# Mutating a minibinder against a bacterial YbaK domain

The target is a bacterial YbaK/aminoacyl-tRNA synthetase-associated domain-containing protein.

Target sequence: MIPEKVRRILTENGLVALEFAPGSTPTSETAAQQIGVQVGQIAKSMVLKAKTGCYYLVICPGDLRICNKKAKKIIGSRVRMAQASETQQVTGFKPGGVCPFGVDNLDILIDERLAQYQTIYPAAGTDASGVAVTFSQLQTITAARVVDIMLEDR

Starting binder sequence: GLEEELKKLLEELKEVEREIEGAQKMIRYYQKQGNEKYVEHYRDILNFAQQDAYDISQEIKAVKRLLNQ

Backbone model:
Amino acid sequence: MIPEKVRRILTENGLVALEFAPGSTPTSETAAQQIGVQVGQIAKSMVLKAKTGCYYLVICPGDLRICNKKAKKIIGSRVRMAQASETQQVTGFKPGGVCPFGVDNLDILIDERLAQYQTIYPAAGTDASGVAVTFSQLQTITAARVVDIMLEDR
Amino acid sequence: GLEEELKKLLEELKEVEREIEGAQKMIRYYQKQGNEKYVEHYRDILNFAQQDAYDISQEIKAVKRLLNQ
Repeated sequence: MIPEKVRRILTENGLVALEFAPGSTPTSETAAQQIGVQVGQIAKSMVLKAKTGCYYLVICPGDLRICNKKAKKIIGSRVRMAQASETQQVTGFKPGGVCPFGVDNLDILIDERLAQYQTIYPAAGTDASGVAVTFSQLQTITAARVVDIMLEDR
Repeated sequence: GLEEELKKLLEELKEVEREIEGAQKMIRYYQKQGNEKYVEHYRDILNFAQQDAYDISQEIKAVKRLLNQ
């Protein structure tokens, strides 16, 4: 069930959630199949923890992995992926259900490669939901900083 | 100086190597449980940590070369 805070943000921005059967979208690949889009159009949300103690939410293409070296340069500190308990503590979402809507206590970064698509699909606060948005809409709603943070294809 | 930096890097590498080992164990555990979502979660953790270990190893090599000048 999509959290009320997420649903309110979607409504205020004229957006409608896509909801899928529970367990039907455990990966970016399965989410893309359900929607009928490319895996890269899935805008997954990953949480990084910097050595400084600060957290960052990274919105990135579903078919790419975050580059540690680029993340270190952008953040200015060594970083690791947040553990499940840390993610839940800072976002209120469990791993797999992290979305960029309604997250107030960490900086949000969005990878520039998502701008290549007309439509991208972040989660809507559950592990079986998504929202069709443009890059500009998502950036505006989340106040995300645009970055180049992904590993190259090879 | 450089000797202090080397000690820090070696400590960081050990820490990251433990993260890698832990992530590998969790991947195997959740694969047996059929929990595809958590397998993906720990694969992301693993990949990120493996990149870090490589970078730290290269930094260690560079510092050791400077210490041997």

All structures and binding outcomes here are computed predictions, with no experimental measurements behind them.

## 1. p.Asp52Asn

The predicted effect of p.Asp52Asn on binding is neutral. Asp52, in the binder's second helix, rests against target Asn68 and forms a salt bridge with target Arg78. Asparagine keeps the shape without the charge: it still touches Arg78 and makes hydrogen bonds to Asn68 and the backbone of target Val79. These may compensate for the lost salt bridge, although contacts shift elsewhere too. The starting design remains the parent sequence.

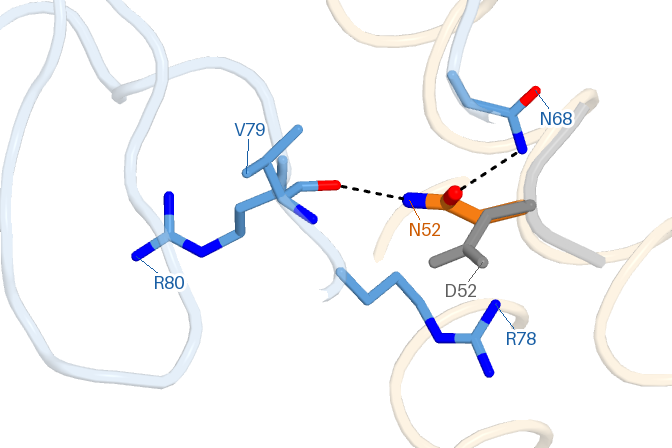
The p.Asp52Asn site, with the old side chain in gray, the new one in orange, and target Asn68, Arg78, Val79 and Arg80 in blue. In every panel, a dashed line is a polar contact in that particular model; the description keeps to bonds found in a majority of the models.

## 2. p.Leu9Asp

The prediction for p.Leu9Asp is impaired binding to the target. Neither residue at this position in the binder's first helix makes a lasting target contact, so the effect is probably indirect. Leucine favors helices and may help hold this one against its neighbor, whereas aspartate is a poor helix former and costly to bury. At the interface, binder Phe48 loses touch with target Leu48, and new hydrogen bonds to target Asn68 apparently do not make up the difference. The mutation is dropped.

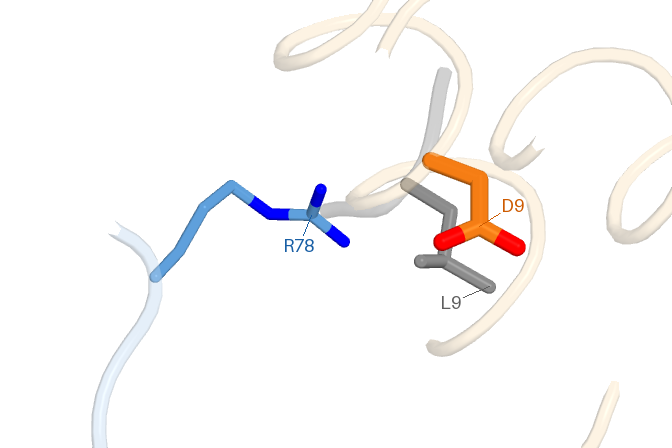
Binder mutation p.Leu9Asp, shown with target Arg78.

## 3. p.Asp55Asn

Computed against the parent sequence, p.Asp55Asn comes out positive for binding. Binder Asp55, in the second helix, lies against target Lys69 and forms a salt bridge with it, while Asn55 only grazes Lys69 and neighboring Asn68. The contacts do not explain the gain. One possibility is that removing a negative charge a helical turn from binder Asp52 eases local repulsion. This variant becomes the parent sequence.

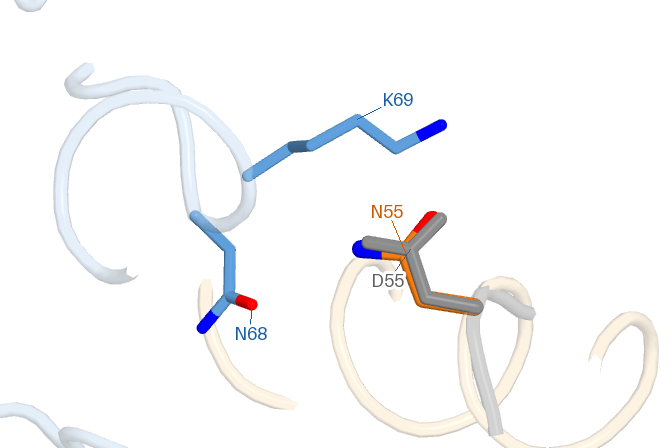
Binder mutation p.Asp55Asn beside target Asn68 and Lys69.

## 4. p.Glu12Ala

The binding outlook for p.Glu12Ala is predicted to be neutral. In the parent sequence, Glu12 reaches from the binder's first helix to lie against target Arg78. Alanine is too short to do more than brush it, which suggests that the contact contributes little. Glu12 stays.

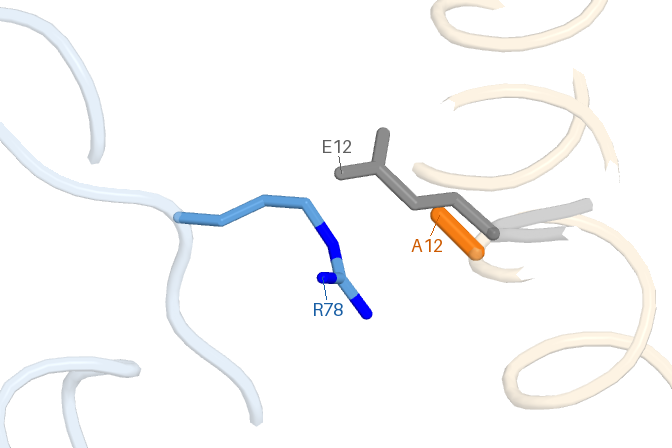
Binder mutation p.Glu12Ala near target Arg78.

## 5. p.Val16Arg

The p.Val16Arg variant is expected to bind about as well as the parent sequence. Val16, one turn further along the binder's first helix, makes only glancing contact with target Arg78, as does its replacement. Two arginines might repel, but the flexible side chain presumably has room to turn away. Nearby, contact with target Met81 passes from binder Asp44 to Ile45. The mutation is not kept.

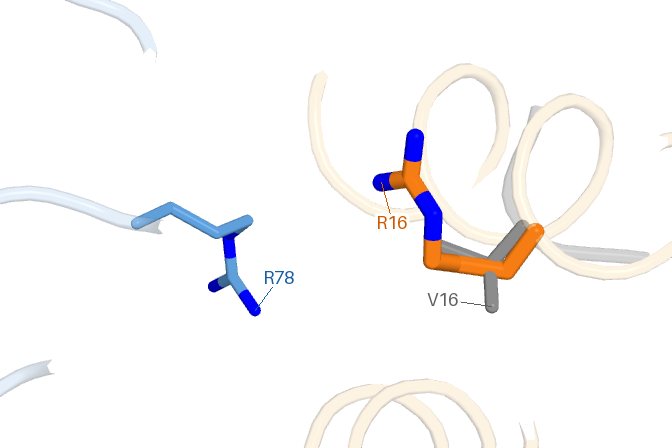
Binder mutation p.Val16Arg, shown with target Arg78.

## 6. p.Asp52His

The computed effect of p.Asp52His on binding is negative. Binder His52 touches target Asn68 and Arg78 but lacks aspartate's salt bridge to the arginine. Lost charge may not be the whole cause, since asparagine is tolerated here in the starting design. Asparagine makes replacement hydrogen bonds and the bulkier ring makes none, so the site seems to suit a small polar group with a partner. Asp52 is retained.

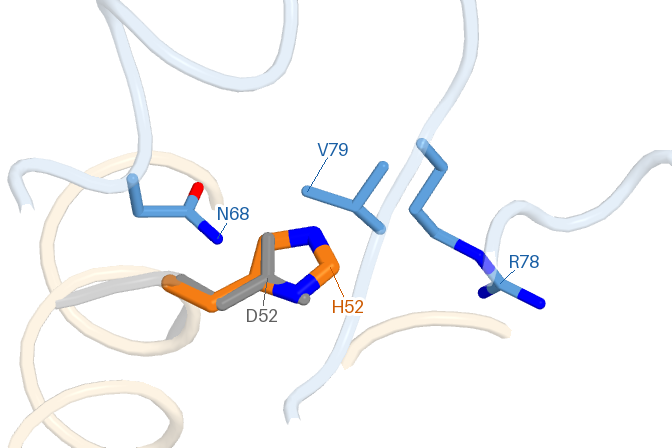
Binder mutation p.Asp52His among target Asn68, Arg78 and Val79.

## 7. p.Glu36Trp

Modelling p.Glu36Trp gives unaltered binding to the target. Glu36, near the start of the binder's second helix, rests on Pro26 in a target loop. Aromatic rings can stack well on proline, but this tryptophan only skims it. Binder His41 gains a hydrogen bond to the backbone of target Ala82, with no evident benefit. The parent sequence stands.

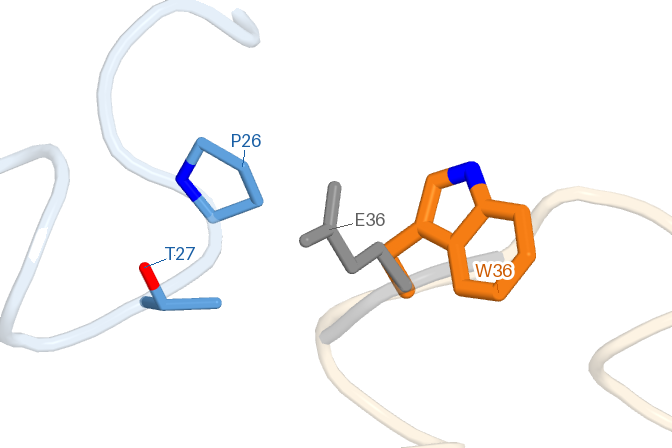
Binder mutation p.Glu36Trp next to target Pro26 and Thr27.

## 8. p.Glu40Gln

Against the parent sequence, the computed outcome of p.Glu40Gln is flat for binding. Binder Glu40 touches target Thr27 in the same loop, while the similarly sized, uncharged glutamine has no persistent contact. Neither the charge nor this contact appears to matter much, and Glu40 stays.

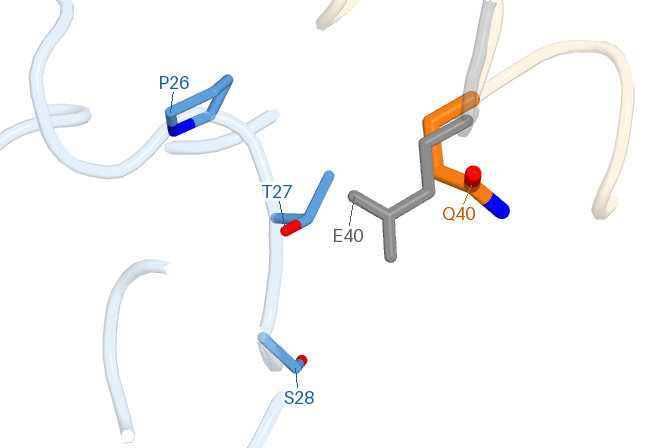
Binder mutation p.Glu40Gln near target Pro26, Thr27 and Ser28.

## 9. p.Asp44Val

For p.Asp44Val, the predicted binding outlook is negative. Asp44, midway along the binder's second helix, sits against target Met46 and Met81 and forms a salt bridge with target Arg65. Valine keeps the methionine contacts but cannot pair with the arginine. The nonpolar neighbors might seem to invite a hydrophobic residue, yet the charge pair is probably worth more, and valine's branched shape is also unfavorable in a helix. The mutation is dropped.

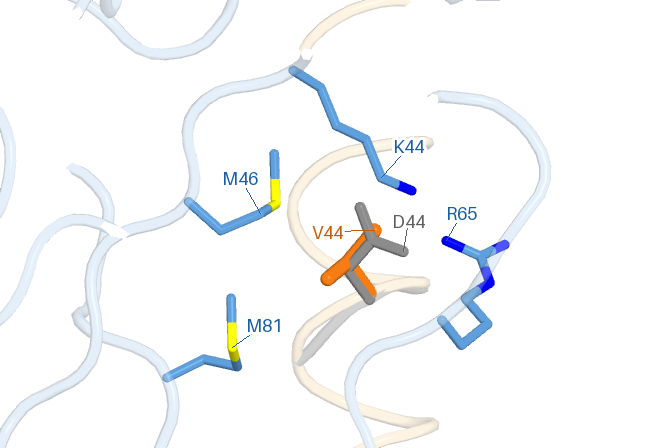
Binder mutation p.Asp44Val with target Lys44, Met46, Arg65 and Met81.

## 10. p.Arg43His

The p.Arg43His variant is predicted to bind much as the parent sequence does. Although it adjoins Asp44, binder position 43 has only marginal contact with target Arg65, whichever residue it holds. Binder Tyr38 picks up contact with target Ala84, and binder Tyr42 a hydrogen bond to target Gln83, without changing the outcome. Arg43 stays.

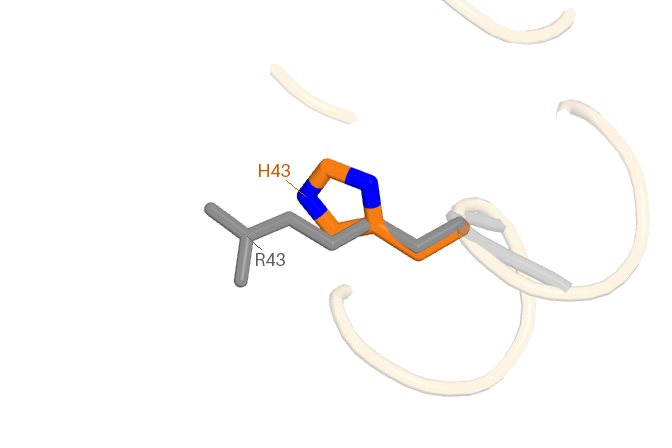
Binder mutation p.Arg43His, with no target residue close enough to be drawn.

## 11. p.Glu12Asp

The modelled effect of p.Glu12Asp on binding is neutral. The shorter acid keeps the binder's contact with target Arg78 and adds salt bridges to both Arg78 and target Lys51. Since alanine also makes no difference here, these charge pairs probably count for little, perhaps because water competes for them. The parent sequence is unchanged.

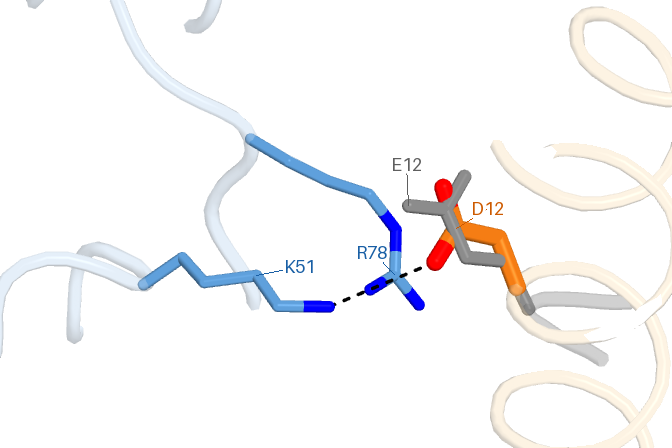
Binder mutation p.Glu12Asp beside target Lys51 and Arg78.

## 12. p.Gln51Leu

The prediction for p.Gln51Leu is severely impaired binding to the target. From the binder's second helix, Gln51 makes hydrogen bonds to the backbone of target Ile66 and Asn68 and nestles against target Cys67, Asn68 and Leu151. Leucine still touches Asn68 and Leu151 but loses Cys67 and both backbone bonds. Binder Phe48 also slips off target Ala71.

The likely cause is that a nonpolar side chain covers backbone groups that need a polar partner. New contacts from binder His41 and Tyr42 to target Ala82 and Ala84, respectively, do not rescue the variant. Gln51 is retained.

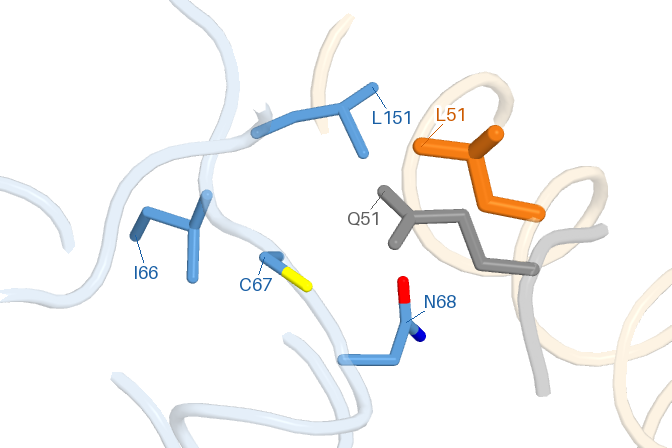
Binder mutation p.Gln51Leu among target Ile66, Cys67, Asn68 and Leu151.

## 13. p.Glu36Leu

Computed against the parent sequence, p.Glu36Leu is flat for binding. Leucine at binder position 36 lies on target Pro26 just as glutamate does. A nonpolar side chain is a reasonable match for proline, but it reaches no additional target residue. The mutation is not kept.

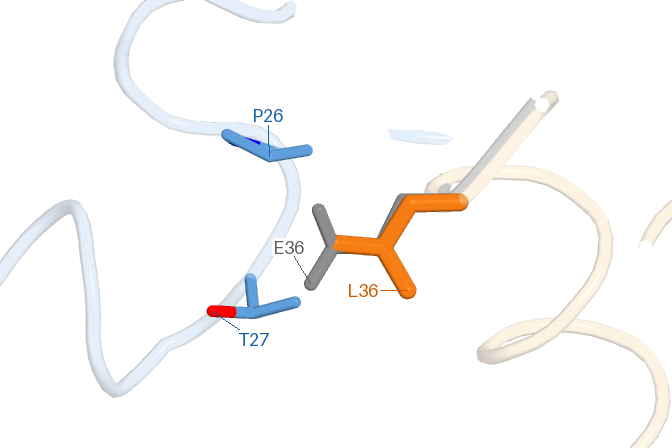
Binder mutation p.Glu36Leu near target Pro26 and Thr27.

## 14. p.Glu36Ile

The expected binding outlook for p.Glu36Ile is neutral. Isoleucine also preserves the contact with target Pro26. With acidic, aromatic and aliphatic residues all faring alike, binder position 36 looks like a permissive spot at the rim of the interface. Glu36 stays.

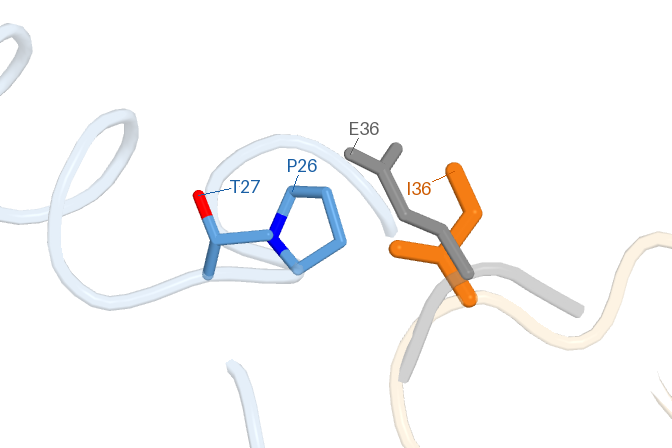
Binder mutation p.Glu36Ile alongside target Pro26 and Thr27.

## 15. p.Lys37Thr

The p.Lys37Thr variant is predicted to bind more tightly than the parent sequence. Lys37, early in the binder's second helix, extends to target Gly96 and Asp127 without forming a salt bridge. Threonine gives up those contacts and makes a hydrogen bond to the backbone of target Pro26, a partner that lysine has in the starting design but lacks in the parent sequence. Binder Tyr38 and Tyr42 also settle against target Ala84.

A short polar side chain may hold the backbone bond more steadily and let this end of the helix seat better, though the bond and the tyrosine contacts cannot be credited separately. This variant becomes the parent sequence.

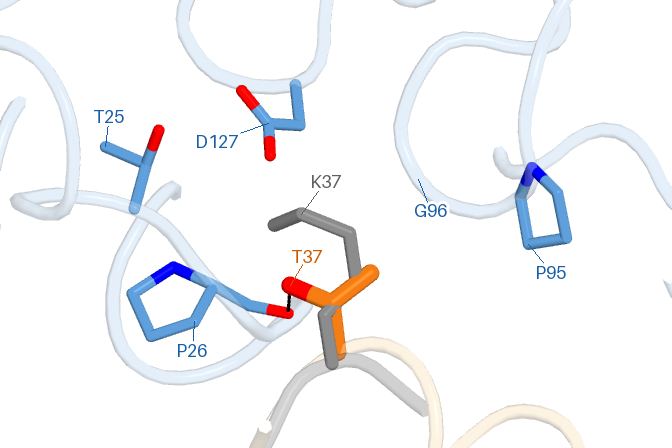
Binder mutation p.Lys37Thr with target Thr25, Pro26, Pro95, Gly96 and Asp127.

## 16. p.Phe48Tyr

The predicted effect of p.Phe48Tyr on binding is negative. Phe48, in the binder's second helix, fills a largely nonpolar pocket lined by target Leu48, Ile66, Asn68, Ala71, Val79, Arg80 and Met81. Tyrosine adds hydrogen bonds to Asn68 and the Val79 backbone but loses contact with Leu48, and binder Tyr42 leaves target Ala84. The hydroxyl probably shifts the ring or costs more to bury than its new bonds repay. Phe48 is retained.

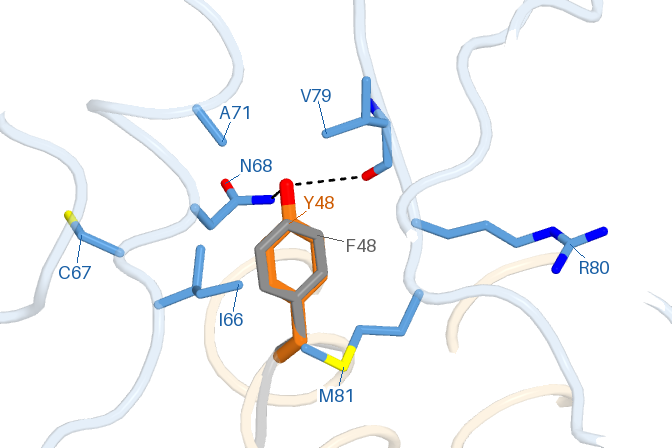
Binder mutation p.Phe48Tyr surrounded by target Ile66, Cys67, Asn68, Ala71, Val79, Arg80 and Met81.

## Final design and what the target wants

The best design overall is p.Lys37Thr + p.Asp55Asn. It is predicted to bind better than the starting design, and its interface is modelled with confidence.

Final binder sequence: GLEEELKKLLEELKEVEREIEGAQKMIRYYQKQGNETYVEHYRDILNFAQQDAYNISQEIKAVKRLLNQ

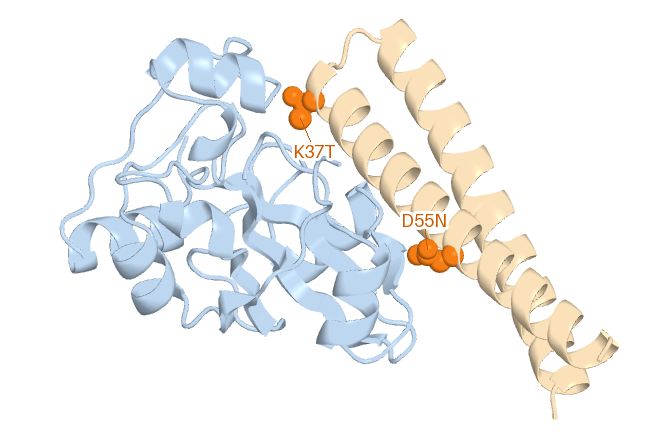
The final complex, with the target in pale blue, the binder in pale orange, and the side chains that differ from the start as orange spheres.

The predictions favor an interface carried by binder positions 44, 48, 51 and 52, along one face of the second helix. Position 51 is the most sensitive of those tested and calls for an amide that can bond to the backbone of target Ile66 and Asn68. Position 48 suits a plain aromatic ring in the pocket around target Leu48 and Val79. Position 44 favors an acid facing target Arg65, and position 52 a small polar residue, aspartate or asparagine, between target Asn68 and Arg78.

Further out, the predictions prefer threonine to lysine at binder position 37, by target Pro26, and neutral asparagine to aspartate at position 55, by target Lys69. Binder positions 12, 16, 36, 40 and 43 tolerate the substitutions tried but gain nothing from them.

The changes to avoid in the binder are a nonpolar residue at 51 or 44, a hydroxyl on the ring at 48, histidine at 52, and an acid in place of Leu9, which probably supports the fold. Added salt bridges and hydrogen bonds do not by themselves improve predicted binding to this target.